The target is a bifunctional nuclease family protein from Halobacteriales, possibly a single domain of it, and the binder is a nanobody.

Target: MDVTIDAVRVAVTDEGPQPIVVLAPDDDEDVLPIFIRLEEGVSIARGMEAEDIGRPLTHDLLLDVMEELGGRVERVVVSELSNHTYIAELHVQTPRGETVIDARPSDSLALAARTGANVEVAEEVFEDGRQSRAQFDDLQDIRDVAEIGP

Starting nanobody: QVQLVESGGGLVQAGGSLKVSCAASGRTSDIFDMAWFRQAPGKEREFVSGIVRSWFTIYADSVKGRFTISRDNTKNTVSLQMDSLKPEDTAVYYCAAGEGQGLPGKRPDLFDYWGQGTQVTVSS

Folding the sequences together gives this model.
């Protein structure tokens, strides 16, 4: 099923900031939340913004190298839940055809955010992890937290 | 290894309340989420409620609004406050804990550790 990166949210807890990337299908009250690390959430959020972020991130370099070799991110699929972790497929178009690379959702979404590549979630994965959108609407956006911190 | 011990089960009349608790001991620093499952006679074990760390809560539709999960990370204890109990809530309630990240687990196969269960019986 097709989804968009709706937001990267942060719950501020006594255990520290808890970043969550929120994947939203069109016309659904439910979303797929994925718990990620802070630096991963910052990279996704910077990829979603057209603003000058100053320093190139690892994901920017990765795309530069891929493009120099003739590759292009075609789409990203959050394809399975294995060992208590979501797994993504990074579909890359190359001069010799399409290839699929297993990746963390955080890395794949950081690339999708930068390229505008389509993002998908396997229907079984969405059904297993779906949560009400309302649980995330009041959380801070990571861009507000990252702008405050060093 | 992590060990989970449930307590607080018992007999209660319909419309009543009960609190079950689960204490985790051992190597608890790696626990990401804790959950309650229940199993009635002749049925498969079903998800009731879960909590990620100490804040993110999930409820099965059948218990939403009636049950409240909470977690004390300093004591590694999860509790389930059950209000407005119905006869269909009668089951053995199991505590589960998982070490995985990136997911609020709902499936039994996603949890690494399980308690022995505590009986909750709701009479009509």
């Amino acid at each position: 099923m097709d989804v968009t990166i709706d937001a990267v949210r942060v719950a501020v807890t006594d255990e520290g900031p808890q970043p969550i990337v929120v994947l939203a299908p069109d016309d659904d009250e439910d979303v797929l939340p994925i718990f990620i690390r802070l630096e991963e959430g910052v990279s996704i959020a910077r990829g979603m913004e057209a603003e000058d972020i100053g320093r190139p991130l690892t994901h920017d370099l990765l795309l530069d190298v891929m493009e120099e070799l003739g590759g292009r991110v075609e789409r990203v699929v959050v394809s399975e839940l294995s060992n208590h972790t979501y797994i993504a497929e990074l579909h890359v178009q190359t001069p010799r055809g399409e290839t699929v690379i297993d990746a963390r959702p955080s890395d794949s979404l950081a690339l999708a955010a930068r390229t505008g590549a389509n993002v998908e979630v396997a229907e079984e994965v969405f059904e297993d992890g779906r949560q009400s959108r309302a649980q995330f609407d009041d959380l801070q956006d990571i861009r507000d937290v990252a702008e405050i911190g060093p | 290894q992590v060990q989970l011990v449930e307590s607080g089960g018992g007999l209660v009349q319909a419309g009543g309340s009960l609190k079950v608790s689960c204490a985790a001991s051992g190597r608890t620093s790696d626990i990401f989420d804790m959950a309650w499952f229940r199993q009635a006679p002749g049925k498969e074990r079903e998800f009731v409620s879960g909590i990620v760390r100490s804040w993110f809560t999930i409820y099965a539709d059948s218990v939403k609004g009636r049950f409240t999960i909470s977690r004390d990370n300093t004591k590694n204890t999860v509790s389930l406050q059950m209000d407005s109990l119905k006869p269909e809530d009668t089951a053995v309630y199991y505590c589960a804990a998982g070490e995985g990240q990136g997911l609020p687990g709902k499936r039994p196969d996603l949890f690494d550790y399980w308690g022995q269960g505590t009986q909750v019986t709701v009479s009509s």

Numbering runs sequentially along each chain. The target site includes strand residues such as I20, L32, I34, F35, L81 and Y86, loop residues such as E15, H84 and Q131, and helical D128, Q135 and F136. All structures and outcomes here come from computational prediction, and none is measured. Each mutant is built on, and compared with, the best design so far, called the template. Substitutions are always in the nanobody, and target residues are labelled as such.

## Mutant 1

Q: What do Q101S, G105A and K106P do in CDR3?

A: They are predicted to be very harmful. In the template, K106 hydrogen-bonds to the backbone of target R130, Q101 grazes target H84 and T85, and G105 has no steady partner. Proline cannot donate that bond, but the mutant has no reliable docking, so the cause stays open.

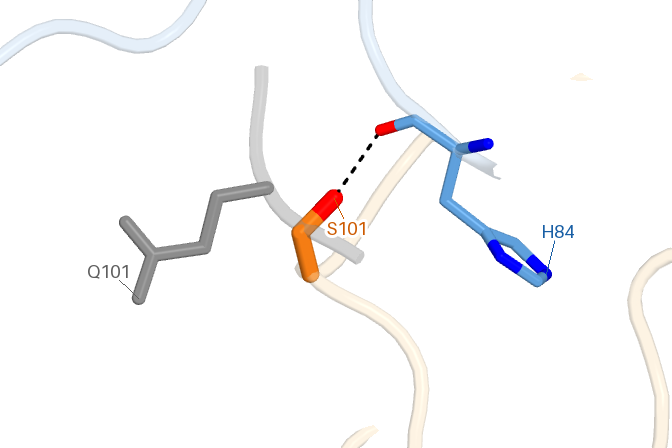
Q101S beside target H84, with the old side chain gray, the new one orange and the target blue. Dashes in these pictures mark polar contacts in a single prediction; only those that persist from model to model count as bonds in the text.

## Mutant 2

Q: How do the aromatic substitutions F32Y, G102F and L103Y fare?

A: The prediction is that they are harmful. In CDR3, F102 reaches target F35 and I36, while Y103 keeps leucine's contacts with target L81 and Y86 and bonds to the backbone of target D128. However, Y32 in CDR1 only brushes target F35, where phenylalanine rested firmly, and F56 leaves target Q131. The added bulk may disturb the existing fit.

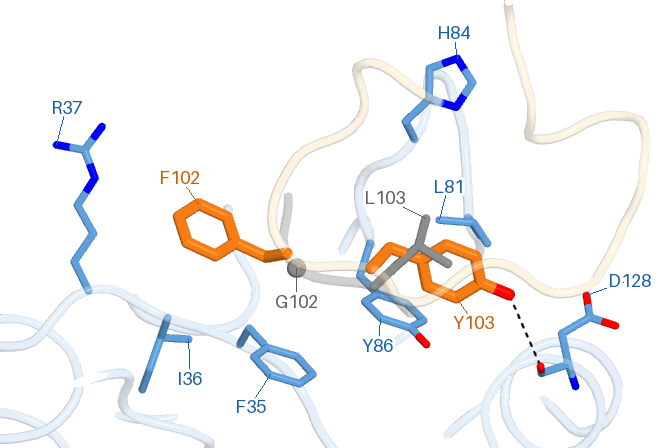
L103Y and G102F among target F35, I36, L81, Y86 and D128.

## Mutant 3

Q: What follows from F56L and I58L in CDR2, with G102R in CDR3?

A: This set is predicted to be harmful. R102 gains a backbone hydrogen bond with target F35 and a salt bridge to target E40. L58 still meets target Q131, but the smaller L56 does not. F32 also loses target F35, and N73 its bond to target E15, losses that may outweigh the gains.

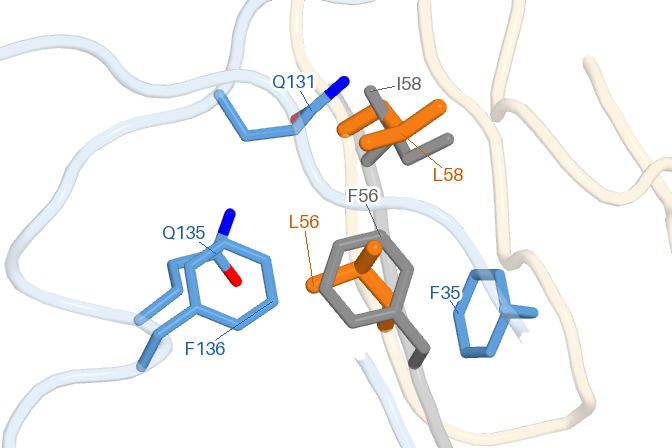
F56L and I58L with target F35, Q131, Q135 and F136.

## Mutant 4

Q: What is the effect of I58L with P104L?

A: The pair is predicted to be severely harmful. In the template, I58 lies against target Q131 and P104 against target F35; the mutant cannot be placed with confidence. Since mutant 3 docks with L58, suspicion falls on losing proline, whose ring may hold CDR3 in shape.

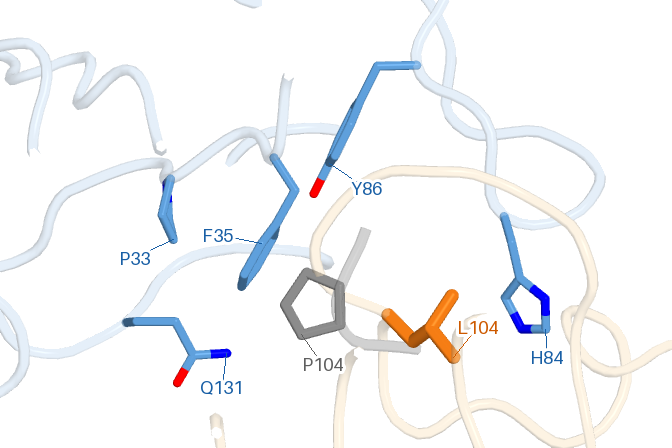
P104L near target P33, F35 and Y86.

## Mutant 5

Q: What happens with F56Y and R107G?

A: A strongly harmful effect is predicted, and no dependable complex emerges. Tyrosine adds a hydroxyl to a ring nestled among target F35, Q131, Q135 and F136. Glycine removes the CDR3 side chain that forms a salt bridge with target D128. Either could be responsible.

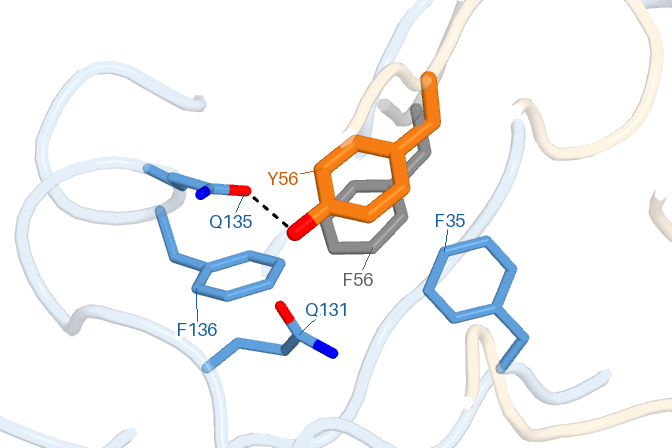
F56Y with target F35, Q131, Q135 and F136.

## Mutant 6

Q: How does CDR3 respond to K106N and R107K?

A: These too are predicted to be very harmful, leaving the docking uncertain. Asparagine is shorter than the lysine that reached the backbone of target R130. K107 keeps the charge but lacks arginine's flat, branched tip, which may suit target D128 better.

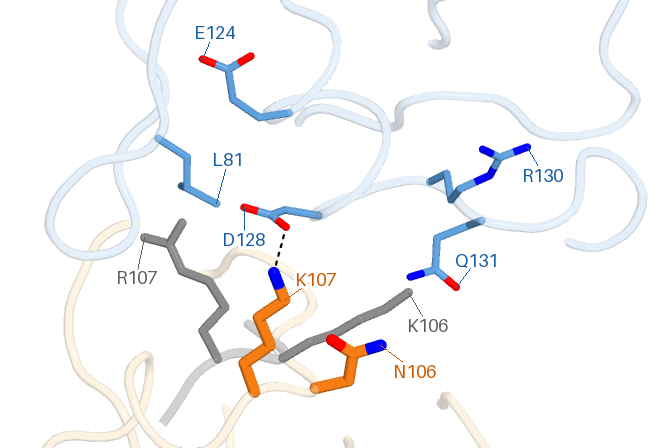
R107K and K106N near target D128, R130 and Q131.

## Mutant 7

Q: What comes of F32V and I58V?

A: The smaller side chains are predicted to be harmful. V58 still touches target Q131, but V32 no longer reaches target F35. P104 also loses that ring, and R107 its salt bridge to target D128. F32 may therefore help seat the neighbouring loop.

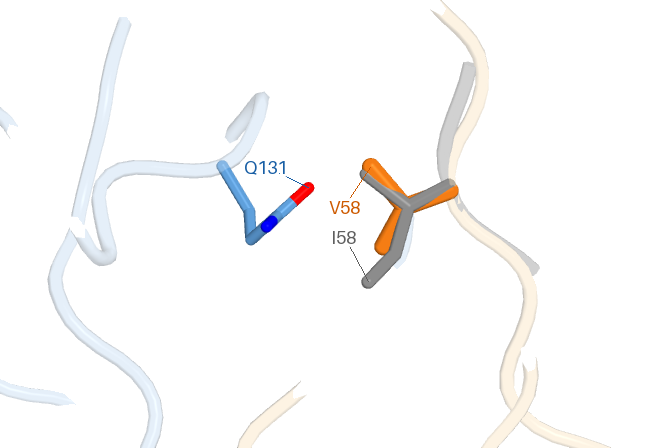
I58V beside target Q131.

## Mutant 8

Q: What about D33E in CDR1, with G100F and L103I in CDR3?

A: This combination is predicted to be helpful, and it becomes the template. L103 lay against target L81 and Y86, whereas I103 meets target L32, I34 and Y86, so its branched shape may suit these hydrophobic strand residues. R107 gains a salt bridge to target E80 and D109 touches target H84, though L110 leaves target L81 and D112 loses its bond to target H84. Neither E33 nor F100 has a steady partner, but no substitution can be credited alone.

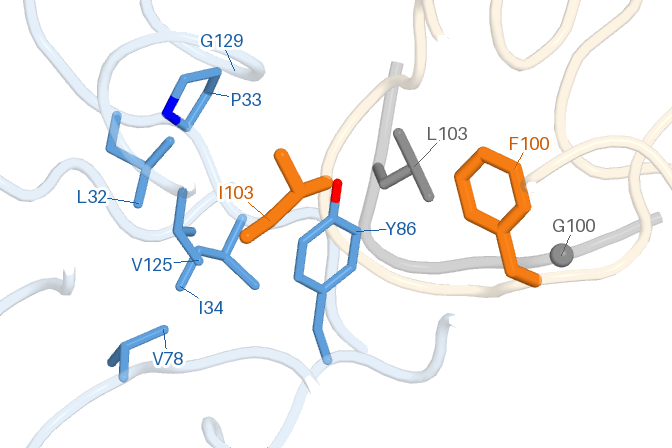
L103I and G100F, with target L32, I34 and Y86 among the residues drawn.

## Mutant 9

Q: Where do W55Y, G102L and L110Y lead?

A: They are predicted to be harmless, with no real gain, so the template stays. In CDR2, Y55 keeps target A11 and T13 but trades target I20 and F35 for target L139. L102 preserves the template's backbone bond with target F35, and Y110 adds hydrogen bonds to target E80 and D128. F56 loses target Q131 and Q135, so gains and losses may cancel.

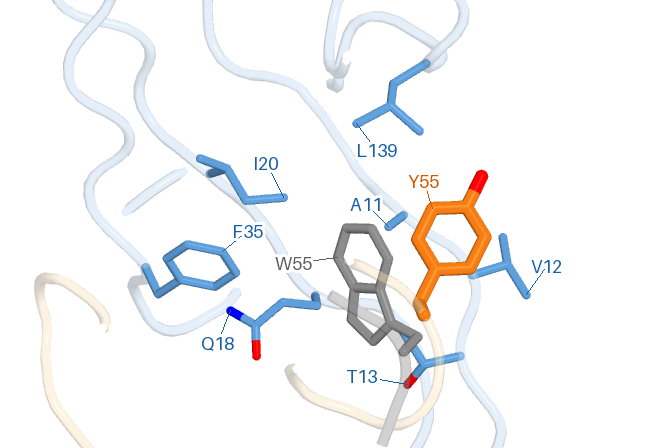
W55Y among target A11, T13, I20, F35 and L139.

## Mutant 10

Q: What do K106R and D109V do in CDR3?

A: The predicted effect is harmful, and the nanobody docks differently. K106 only skimmed target D128, R130 and Q131, while R106 lies against target L81 and Y86. Position 109 moves from target H84 to target Q18, I36 and R37. These contacts belong to another arrangement and say little about the local fit.

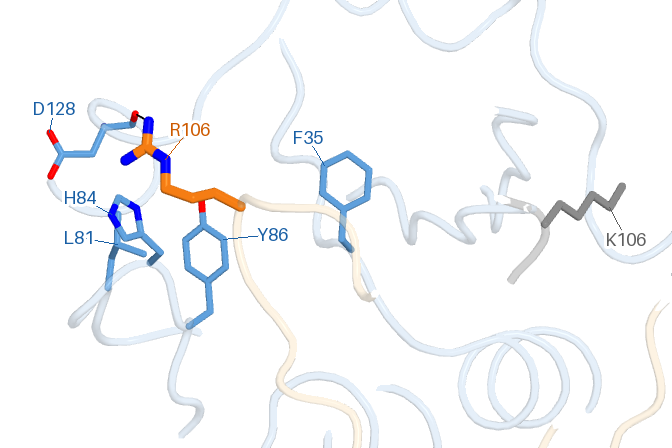
K106R near target L81, H84, Y86 and D128, with the old binder laid onto the new pose.

## Mutant 11

Q: How does CDR2 take V52L and F56G?

A: Together they are predicted to be highly harmful, with no trustworthy placement. Both original residues lean on target F35. Leucine may crowd it, while glycine removes the entire ring that also covers target Q131, Q135 and F136.

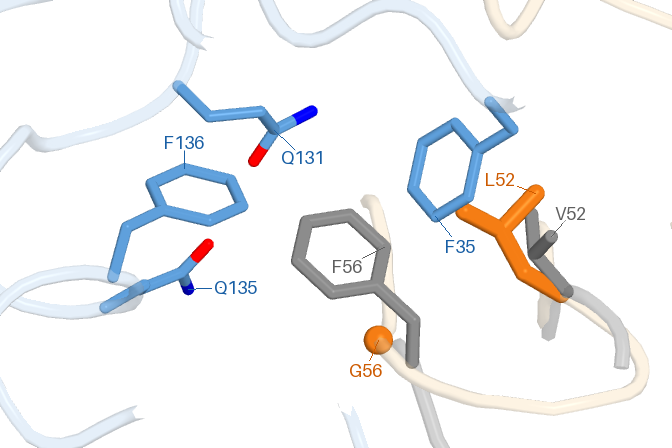
F56G and V52L with target F35, Q131, Q135 and F136.

## Mutant 12

Q: What results from G98S, I103L and L110E in CDR3?

A: Prediction marks them as very harmful. Position 98 has no steady partner either way. Restoring leucine at 103 keeps target I34 and Y86 but gives up target L32. L110 rested on target H84, whereas E110 sits near the negatively charged target E80, making repulsion a plausible contributor.

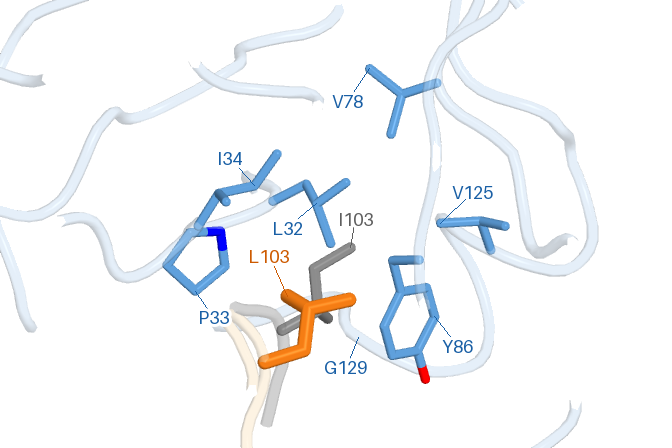
I103L among target L32, I34 and Y86.

## Mutant 13

Q: What happens when S54R, F56D and K106R add charged groups?

A: They are predicted to be severely harmful, and the docking becomes unreliable. S54 grazed target E15 and K106 grazed target D128, so arginines might seem suitable. But D56 puts a small, charged group where a ring met target F35 and F136, which is probably costly.

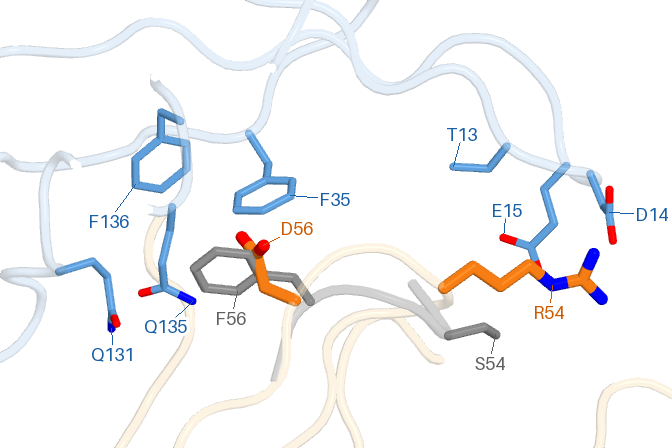
F56D and S54R near target E15, F35 and F136, with the mutant laid onto the earlier design's pose.

## Mutant 14

Q: How do I58V and P104K fare?

A: A very harmful result is predicted, with the nanobody shifting position. V58 now only brushes target Q131. P104 lay against target P33 and F35, whereas K104 merely grazes target D128. G102 loses its backbone bond with target F35, and I103 leaves target L32. As in mutant 4, proline may be what shapes this loop.

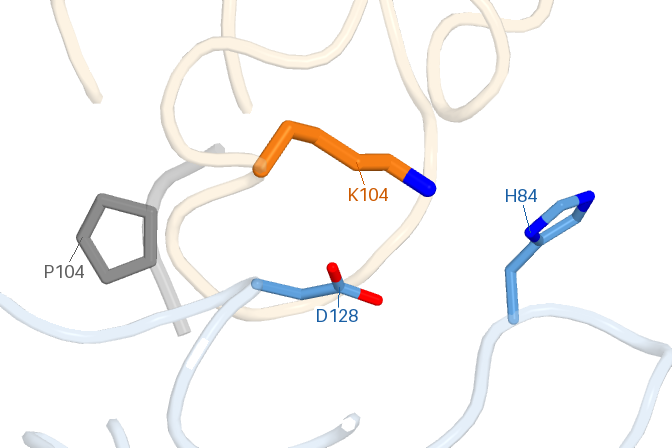
P104K near target H84 and D128, with the old binder laid onto the new pose.

## Mutant 15

Q: What is the effect of Q101R, G102S and I103V in CDR3?

A: The trio is predicted to be harmful. R101 gains target H84, but D109 and L110 lose it, and W55 leaves target F35. S102 keeps the backbone bond with target F35. V103 retains target L32 and Y86 but misses target I34, suggesting that valine is too short.

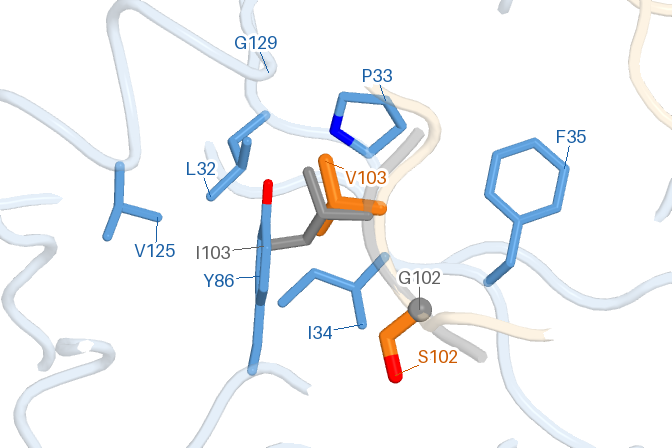
I103V and G102S with target L32, I34, F35 and Y86.

## Mutant 16

Q: What do T57P in CDR2 and K106P in CDR3 bring?

A: The prolines are predicted to be helpful, and both are kept. T57 only skimmed target Q135, and P57 has no steady partner. P106 settles against target D128, which lysine only grazed. F100 now meets target H84 and T85, and Q101 meets target F35, although R107 loses its bridge to target E80. Stiffer loops may explain the gain. K106P also appears in mutant 1, so its effect may depend on the surrounding sequence.

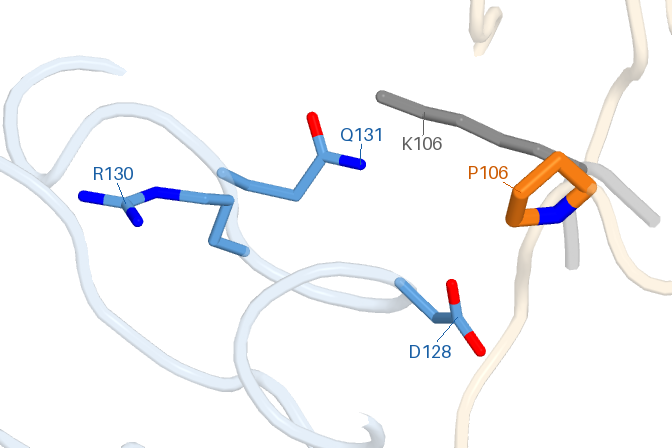
K106P with target D128, R130 and Q131.

## What the target wants

Mutant 16 is the best design overall, carrying D33E, T57P, G100F, L103I and K106P. Its modelled interface is confident, and it is predicted to be far better than the starting nanobody.

Final nanobody: QVQLVESGGGLVQAGGSLKVSCAASGRTSDIFEMAWFRQAPGKEREFVSGIVRSWFPIYADSVKGRFTISRDNTKNTVSLQMDSLKPEDTAVYYCAAGEFQGIPGPRPDLFDYWGQGTQVTVSS

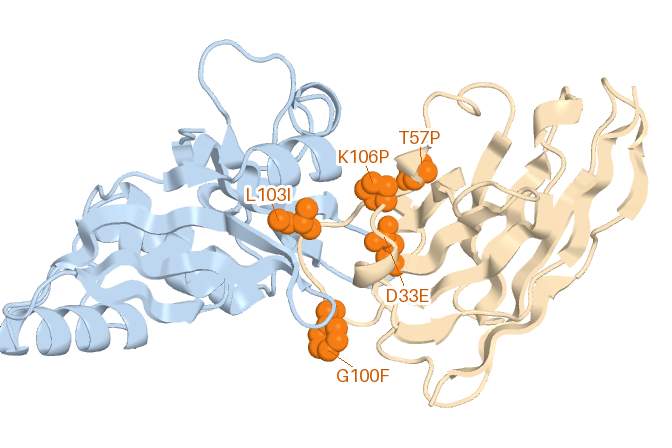
The final complex, with the target pale blue, the binder pale orange and side chains that differ from the start as orange spheres.

The predictions favor a hydrophobic cluster around target F35, made of nanobody F32, V52, W55, F56 and P104, with a backbone bond from position 102. They favor isoleucine at 103 for target L32, I34 and Y86, and arginine at 107 for target D128. Prolines at 57 and 106 work as a pair, F100 covers target H84 and T85, and L110 meets target L81 and Y86. Tyrosines at 55 and 110 appear tolerable, at least alongside L102.

The predictions disfavor replacing F32, F56, P104 or R107, shortening I103, and placing an acid at 110 near target E80. Because every mutant combines substitutions, these preferences remain inferences.